Changes to a minibinder against the HigA antidote protein

The target was the HigA family addiction module antidote protein from Pseudidiomarina.

Target sequence: MTKQFKPTIKRRIRHPGEIFKQQFIVRYNLKIQDAANKLHINRVQLSRFLNGHDAVTVTLARKLEVATNVSAEYWLNRQARFNLHEAQRQQHEVQAESLFG

Starting binder sequence: SLRERRRLQRELDRAGKALAAAPPGSAEQRGALRRIMELLRRLKAISEELGLEEAAYQLSEAQAAARKFKRTGKKKDLDQVLFLVFNYVDASNQ

Folding the sequences together gives this model.
Amino acid sequence: MTKQFKPTIKRRIRHPGEIFKQQFIVRYNLKIQDAANKLHINRVQLSRFLNGHDAVTVTLARKLEVATNVSAEYWLNRQARFNLHEAQRQQHEVQAESLFG
Amino acid sequence: SLRERRRLQRELDRAGKALAAAPPGSAEQRGALRRIMELLRRLKAISEELGLEEAAYQLSEAQAAARKFKRTGKKKDLDQVLFLVFNYVDASNQ
């Protein structure tokens, strides 16, 4: 049986850098260097963020808020959700015991 | 249904564009915001019915932002609403 149809219902969580790329860089046709200048970060740092290689730090989240009016809390929460989803996808196990058992 | 979800998503996109274009404090702005809030409610209900947990979470974020903008009227809160609405619509089209 050949693959015919894949349900479009998915549980994907985008890296915050991908969200920023799509909603600001691509949406407004921004140049990477101009965005890096406005964020006061170098182009390499921005490129790594856009490609999902670097996590959102508190400092970056605050810079993103100034530049976009999208709250720093949003960016940090999105990073946390991405990190947890990646750990689950990669089946990372943790060892811990109940404090009460 | 998935067909109703796509229809409501297109309506949400149009309402977001209307909100973005509306003059601050105008009847157009209040009307677009009212429409967005109703669409977010309906889409969240559909997303929960379909088990789309991330979509429901995104819609909840947009609902909270819309309520905050309604209360404050601040431009930064409007910008948050618009971002969350368009981010949701664009993600759903992929």
């Amino acid at each position: 049986m050949t693959k015919q149809f894949k349900p479009t219902i998915k549980r994907r969580i985008r890296h915050p850098g991908e969200i920023f790329k799509q909603q600001f860089i691509v949406r407004y046709n921004l140049k990477i260097q101009d965005a890096a200048n406005k964020l006061h970060i170098n182009r390499v740092q921005l490129s790594r963020f856009l490609n999902g290689h670097d996590a959102v730090t508190v400092t970056l989240a605050r810079k993103l808020e100034v530049a976009t009016n999208v709250s720093a809390e949003y960016w940090l929460n999105r990073q946390a959700r991405f990190n947890l989803h990646e750990a689950q996808r990669q089946q990372h196990e943790v060892q811990a015991e109940s404090l009460f058992g | 249904s998935l067909r109703e979800r796509r229809r409501l998503q297109r309506e949400l996109d149009r309402a977001g564009k209307a909100l973005a274009a509306a003059p601050p404090g105008s009847a157009e702005q209040r009307g677009a915001l009212r429409r967005i809030m109703e669409l977010l409610r309906r889409l969240k209900a559909i997303s929960e019915e379909l088990g789309l947990e991330e979509a429901a979470y995104q819609l909840s974020e947009a609902q909270a932002a819309a309520r905050k903008f309604k209360r404050t009227g601040k431009k930064k809160d409007l910008d948050q609403v618009l971002f969350l609405v368009f981010n949701y619509v664009d993600a759903s089209n992929q």

All structures and effects were computed by a predictive model, and none was confirmed by experiment.

Candidate 1. E61A/D79Y was less likely to bind, by the model, than the starting design, which served as the reference. On binder helix 3, E61 had rested against target Y74 and formed a salt bridge with target R78; alanine did neither. On helix 4, D79 had hydrogen-bonded to target N69, whereas tyrosine only grazed target Y28. Binder Y57 and Q80 also lost contacts. Either change could have been responsible.

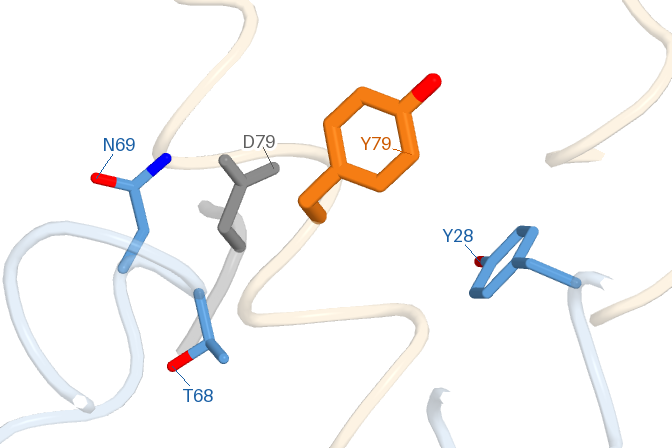
D79Y beside target Y28, T68 and N69, with the old side chain gray, the new one orange and target residues blue. These views use one predicted model apiece and draw its polar contacts as dashes; some don't hold up in repeat predictions, and the text doesn't count them.

Candidate 2. F83I had a strongly negative predicted effect. From helix 4, F83 had nestled among target I19, Q23, F24, V70, Y74 and W75, a largely hydrophobic pocket. With isoleucine, the model could not place the binder reliably. Hydrophobicity alone was apparently insufficient, and the smaller, branched side chain probably could not fill the space as the flat ring had.

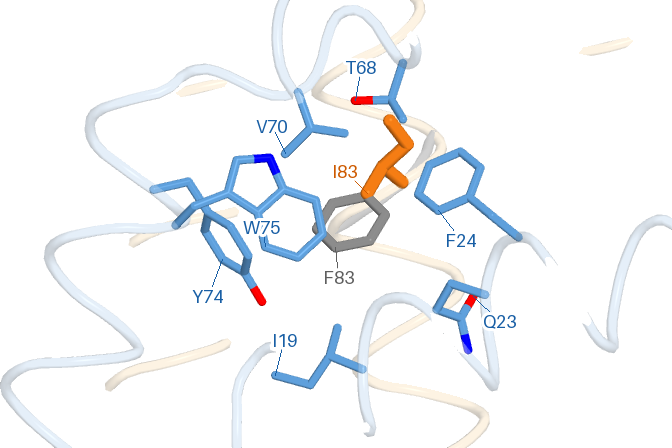
F83I laid onto the reference pose, among target I19, Q23, F24, T68, V70, Y74 and W75.

Candidate 3. For D79L, the predicted effect was negative. Leucine still lay against target N69 but could not reproduce the aspartate's hydrogen bond, and binder L52 lost contact with target I9. This suggested that the amide of N69 was better served by a polar partner than by packing alone.

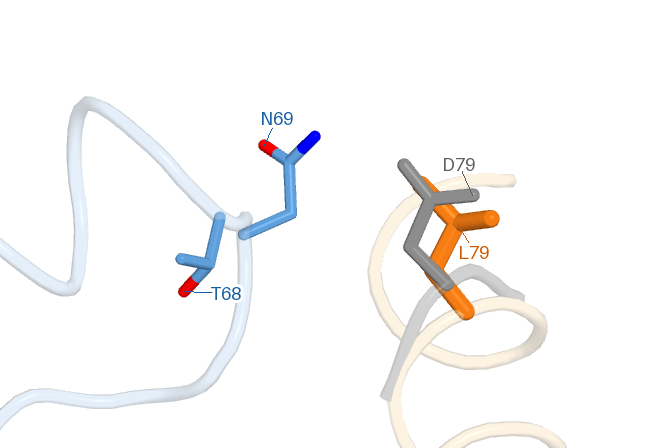
D79L with target T68 and N69.

Candidate 4. N87Q made the design less likely to bind, by the model. N87, on helix 4, had hydrogen-bonded to target R14 and Y74 while touching target Q23. Glutamine kept only the Q23 contact. Since both side chains end in an amide, the extra methylene probably moved that group out of position for the two bonds.

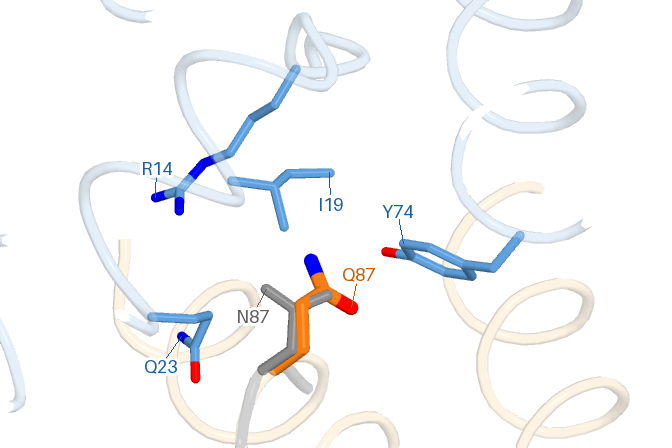
N87Q with target R14, I19, Q23 and Y74.

Candidate 5. The model rated Y57K/K76M far less likely to bind. Y57 on helix 3 had leaned against target R81, and K76 on helix 4 had just reached target N69. The candidate gave no dependable complex. Placing lysine near an arginine may have traded packing for repulsion, although its effect could not be separated from the methionine's.

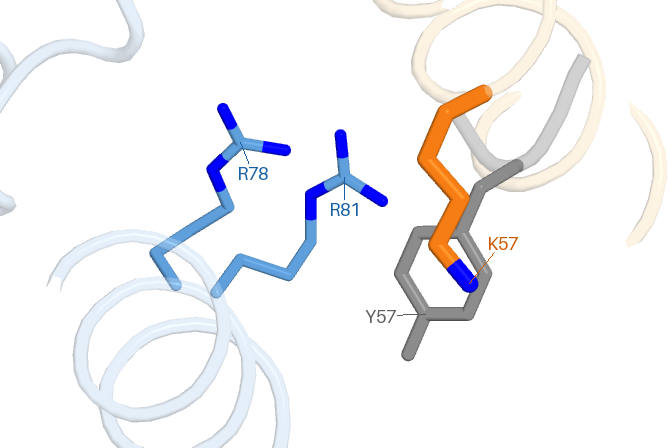
Y57K near target R78 and R81.

Candidate 6. K76L had a negative predicted effect. Leucine settled against target N69, which the lysine had only brushed, so the contacts did not explain the decline.

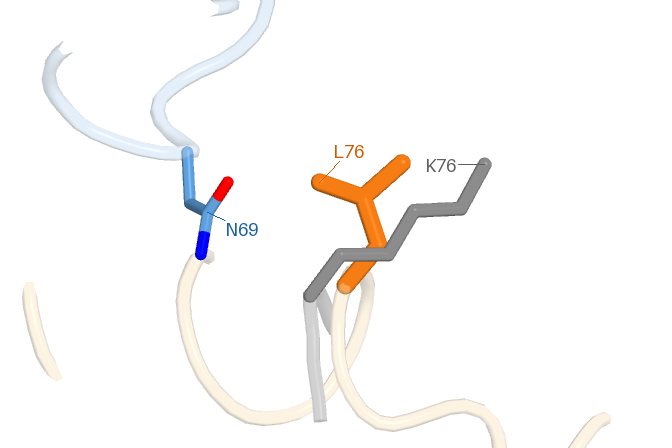
K76L beside target N69.

Candidate 7. With E61Q/F86E, the design was less likely to bind, by the model. Glutamine gave up E61's contact with target Y74 and its salt bridge to target R78, and merely skimmed target N77. On helix 4, F86 had lain against target R27, but glutamate made only marginal contact with target Q23 and R27. Despite its complementary charge, it formed no salt bridge to make up for the lost ring.

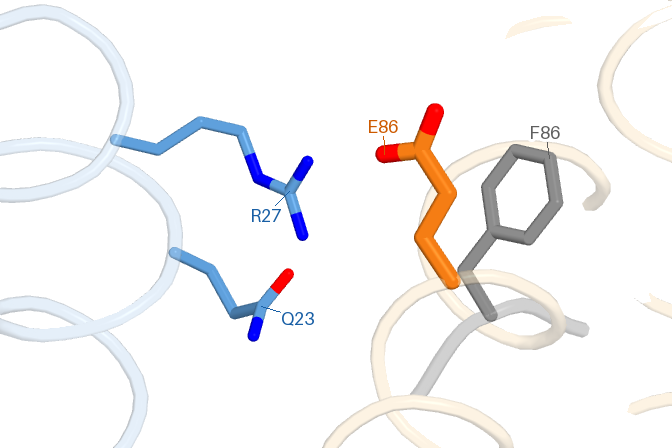
F86E with target Q23 and R27.

Candidate 8. The predicted effect of E53R/E54H, both on helix 3, was negative. Position 53 had no stable target contact before or after. E54 had formed salt bridges with target R78 and R81; histidine preserved its packing against target I13 but offered only a hydrogen bond to R81. Loss of the negative charge was a plausible cause, and a new hydrogen bond from binder Q80 to target S71 did not compensate.

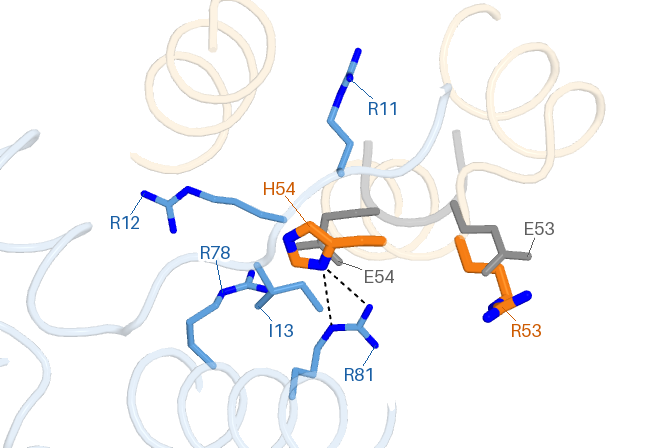
E53R/E54H near target R11, R12, I13, R78 and R81.

Candidate 9. E53S/Y57M was less likely to bind than the reference, by the model. Serine, like E53, made no lasting contact, and methionine took over the tyrosine's packing against target R81. The losses lay elsewhere: binder L52 left target I9, binder E54 lost its salt bridge to target R78, and binder Q80 lost its hydrogen bond to the backbone of target S71. The pair may have shifted how the binder sat.

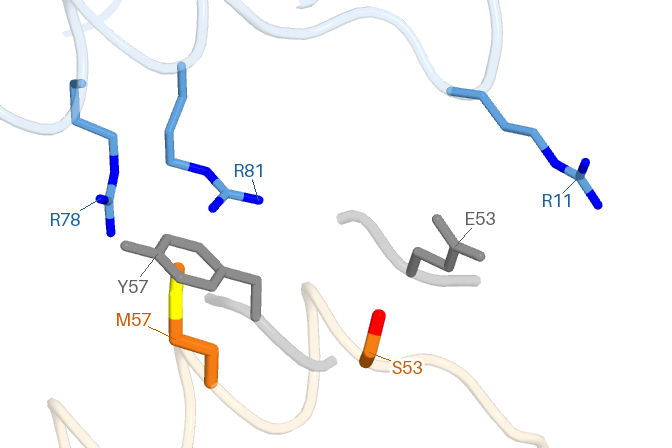
E53S/Y57M near target R11, R78 and R81.

Candidate 10. N87K produced a large negative predicted effect. Where asparagine had bonded to target R14 and Y74, lysine left the binder's placement uncertain. It was both longer and positively charged at a site next to an arginine, which could explain why it fared worse than glutamine.

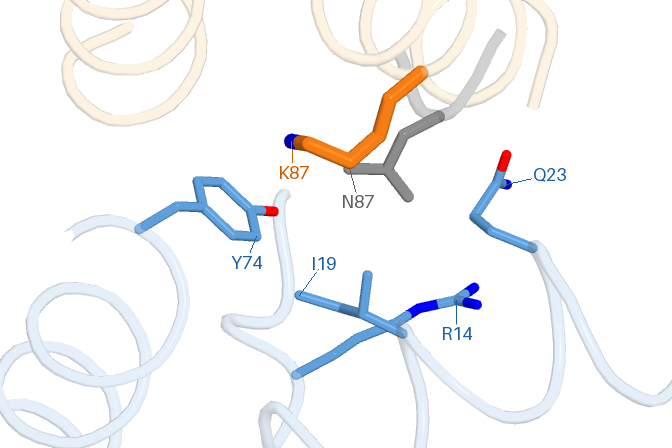
N87K with target R14, I19, Q23 and Y74.

Candidate 11. By the model, Q58R made binding less likely. Q58 on helix 3 had sat at the edge of contact with target R14 and R78. Arginine brought a positive charge close to target R11 and R14, making repulsion the likely cause.

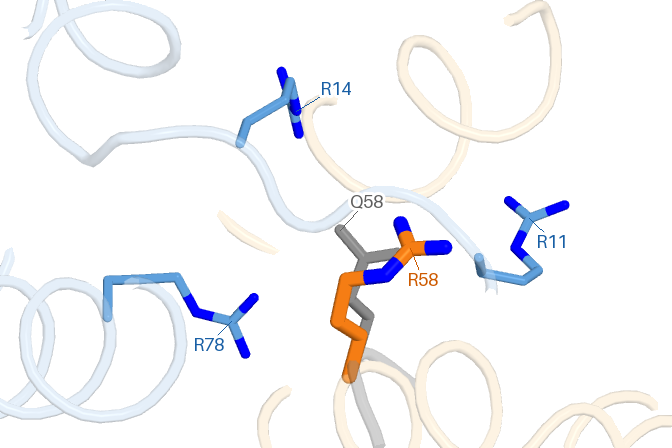
Q58R near target R11, R14 and R78.

Candidate 12. The predicted effect of E61Q/F86H was roughly neutral, and the reference was retained. Q61 again lacked the salt bridge to target R78. Histidine both packed against target R27 and hydrogen-bonded to it, although binder D90 lost its salt bridge to that arginine. This design differed from candidate 7 only at position 86, so histidine appeared to suit the site better than glutamate, perhaps by keeping a ring against R27.

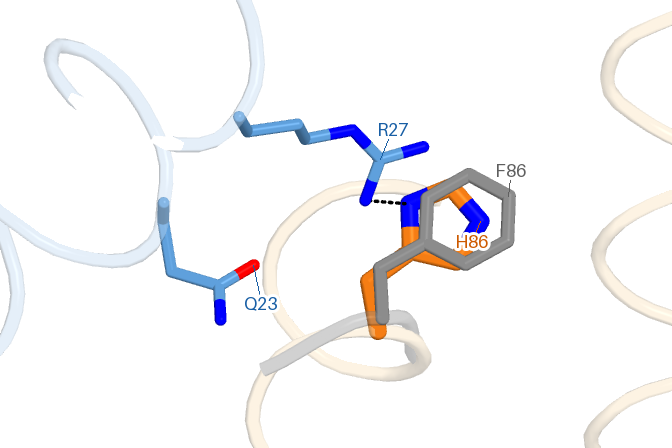
F86H with target Q23 and R27.

Candidate 13. Q9E/M37A was more likely to bind, by the model, and became the reference. Q9 on helix 1 had made no consistent target contact, whereas glutamate formed a salt bridge with target R11. That arginine also gained a hydrogen bond from binder Q58, along with packing and a backbone hydrogen bond from binder Y88. Position 37 on helix 2 stayed out of the interface. Engagement of R11 was the likelier explanation, but neither change was tested alone.

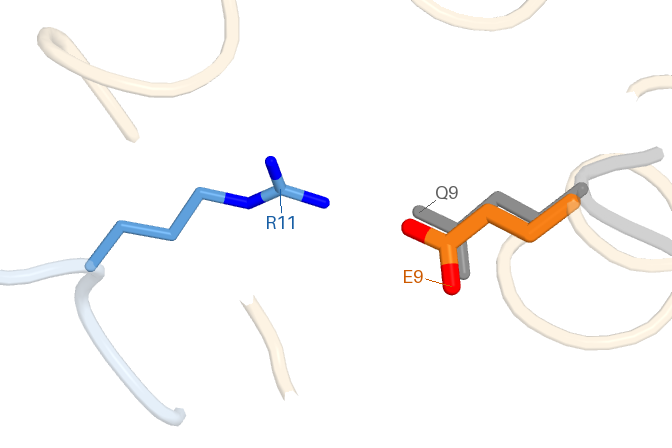
Q9E beside target R11.

Candidate 14. Q80L, added to the Q9E/M37A reference, had a negative predicted effect. Q80 on helix 4 had packed against target V70 and hydrogen-bonded to the backbone of target S71. Leucine could not make that bond and scarcely reached V70, while binder L84 lost contact with target Y74. The glutamine's polar tip probably helped seat this stretch of helix.

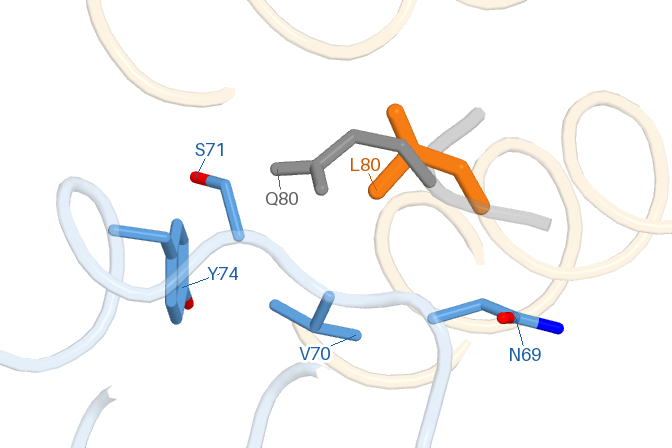
Q80L with target N69, V70, S71 and Y74.

Candidate 15. L52D had a positive predicted effect and joined Q9E/M37A in the reference. In the loop between helices 2 and 3, L52 had by now been resting against target K10. Aspartate kept that contact and added a hydrogen bond to the backbone of target R11. Binder A55 also came against R11, while binder R5 was no longer close to that like charge and bonded to the backbone of target I9. A short, acidic hydrogen-bond acceptor seemed well matched to this basic target loop.

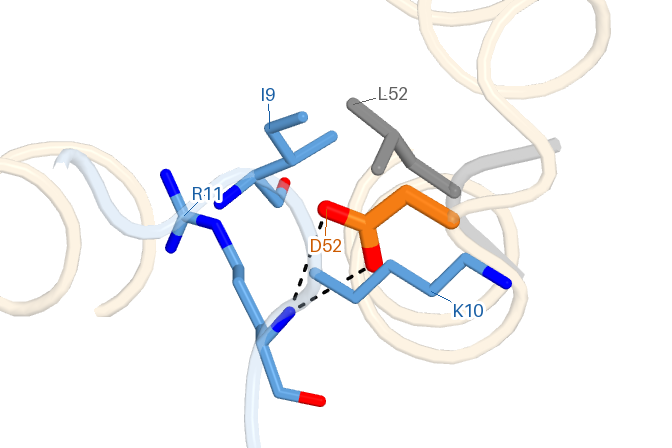
L52D with target I9, K10 and R11.

Candidate 16. F83D left the design far less likely to bind than the updated reference, by the model. No reliable arrangement of the two chains emerged. Aspartate removed the ring from the target's hydrophobic pocket and offered a charge that would probably be costly to bury there.

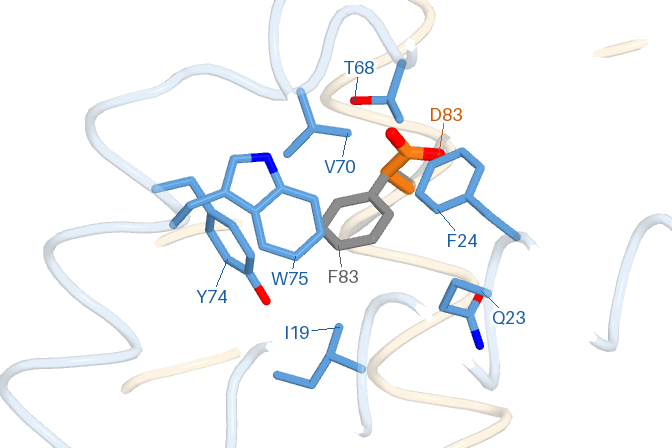
F83D laid onto the reference pose, among target I19, Q23, F24, T68, V70, Y74 and W75.

Candidate 17. For E54L/F83Y, the predicted effect was strongly negative, and the binder's position could not be established. E54 had touched target R11 and I13 and formed salt bridges with target R78 and R81, which leucine could not supply. Tyrosine kept the ring at position 83 but added a hydroxyl that the pocket might not accommodate. The blame could not be assigned to either change alone.

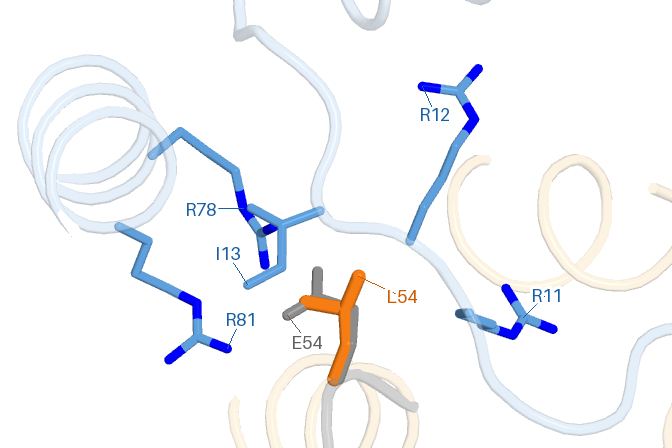
E54L laid onto the reference pose, near target R11, R12, I13, R78 and R81.

The best design was candidate 15, carrying Q9E/M37A/L52D. By the model, it was far more likely to bind than the starting design, and its interface was predicted with confidence.

Final binder sequence: SLRERRRLERELDRAGKALAAAPPGSAEQRGALRRIAELLRRLKAISEELGDEEAAYQLSEAQAAARKFKRTGKKKDLDQVLFLVFNYVDASNQ

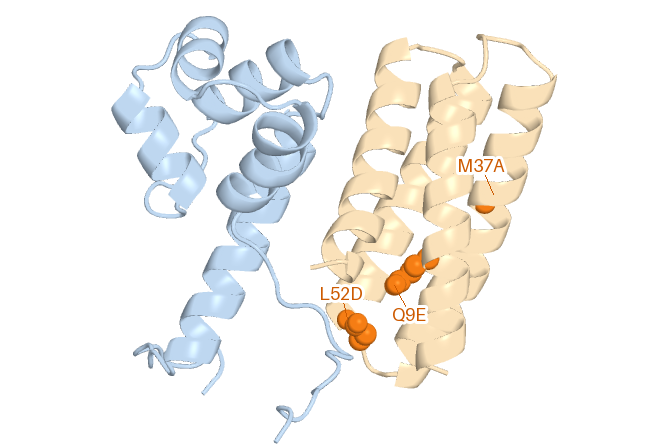
The whole final complex, with the target pale blue, the binder pale orange and the Q9E/M37A/L52D side chains as orange spheres.

Overall, the predictions favored phenylalanine at binder position 83, in the pocket lined by target I19, F24, V70, Y74 and W75. Around it they favored well-fitted polar side chains: binder N87 for target R14 and Y74, binder D79 for target N69, and binder Q80 for the backbone of target S71. Rings at binder positions 57 and 86 lay against target R81 and R27, though both were tested only in paired changes.

Toward the target's basic surface, the predictions favored acidic side chains: binder E9 and D52 at the loop bearing target R11, and binder E54 facing target R78 and R81. Of these, only D52 was isolated by a single change, and the charge of binder E61 was dispensable when F86H accompanied its loss. The predictions argued against isoleucine or aspartate at position 83, longer side chains at 87, leucine at 76, 79 or 80, and added positive charge near the target's arginines.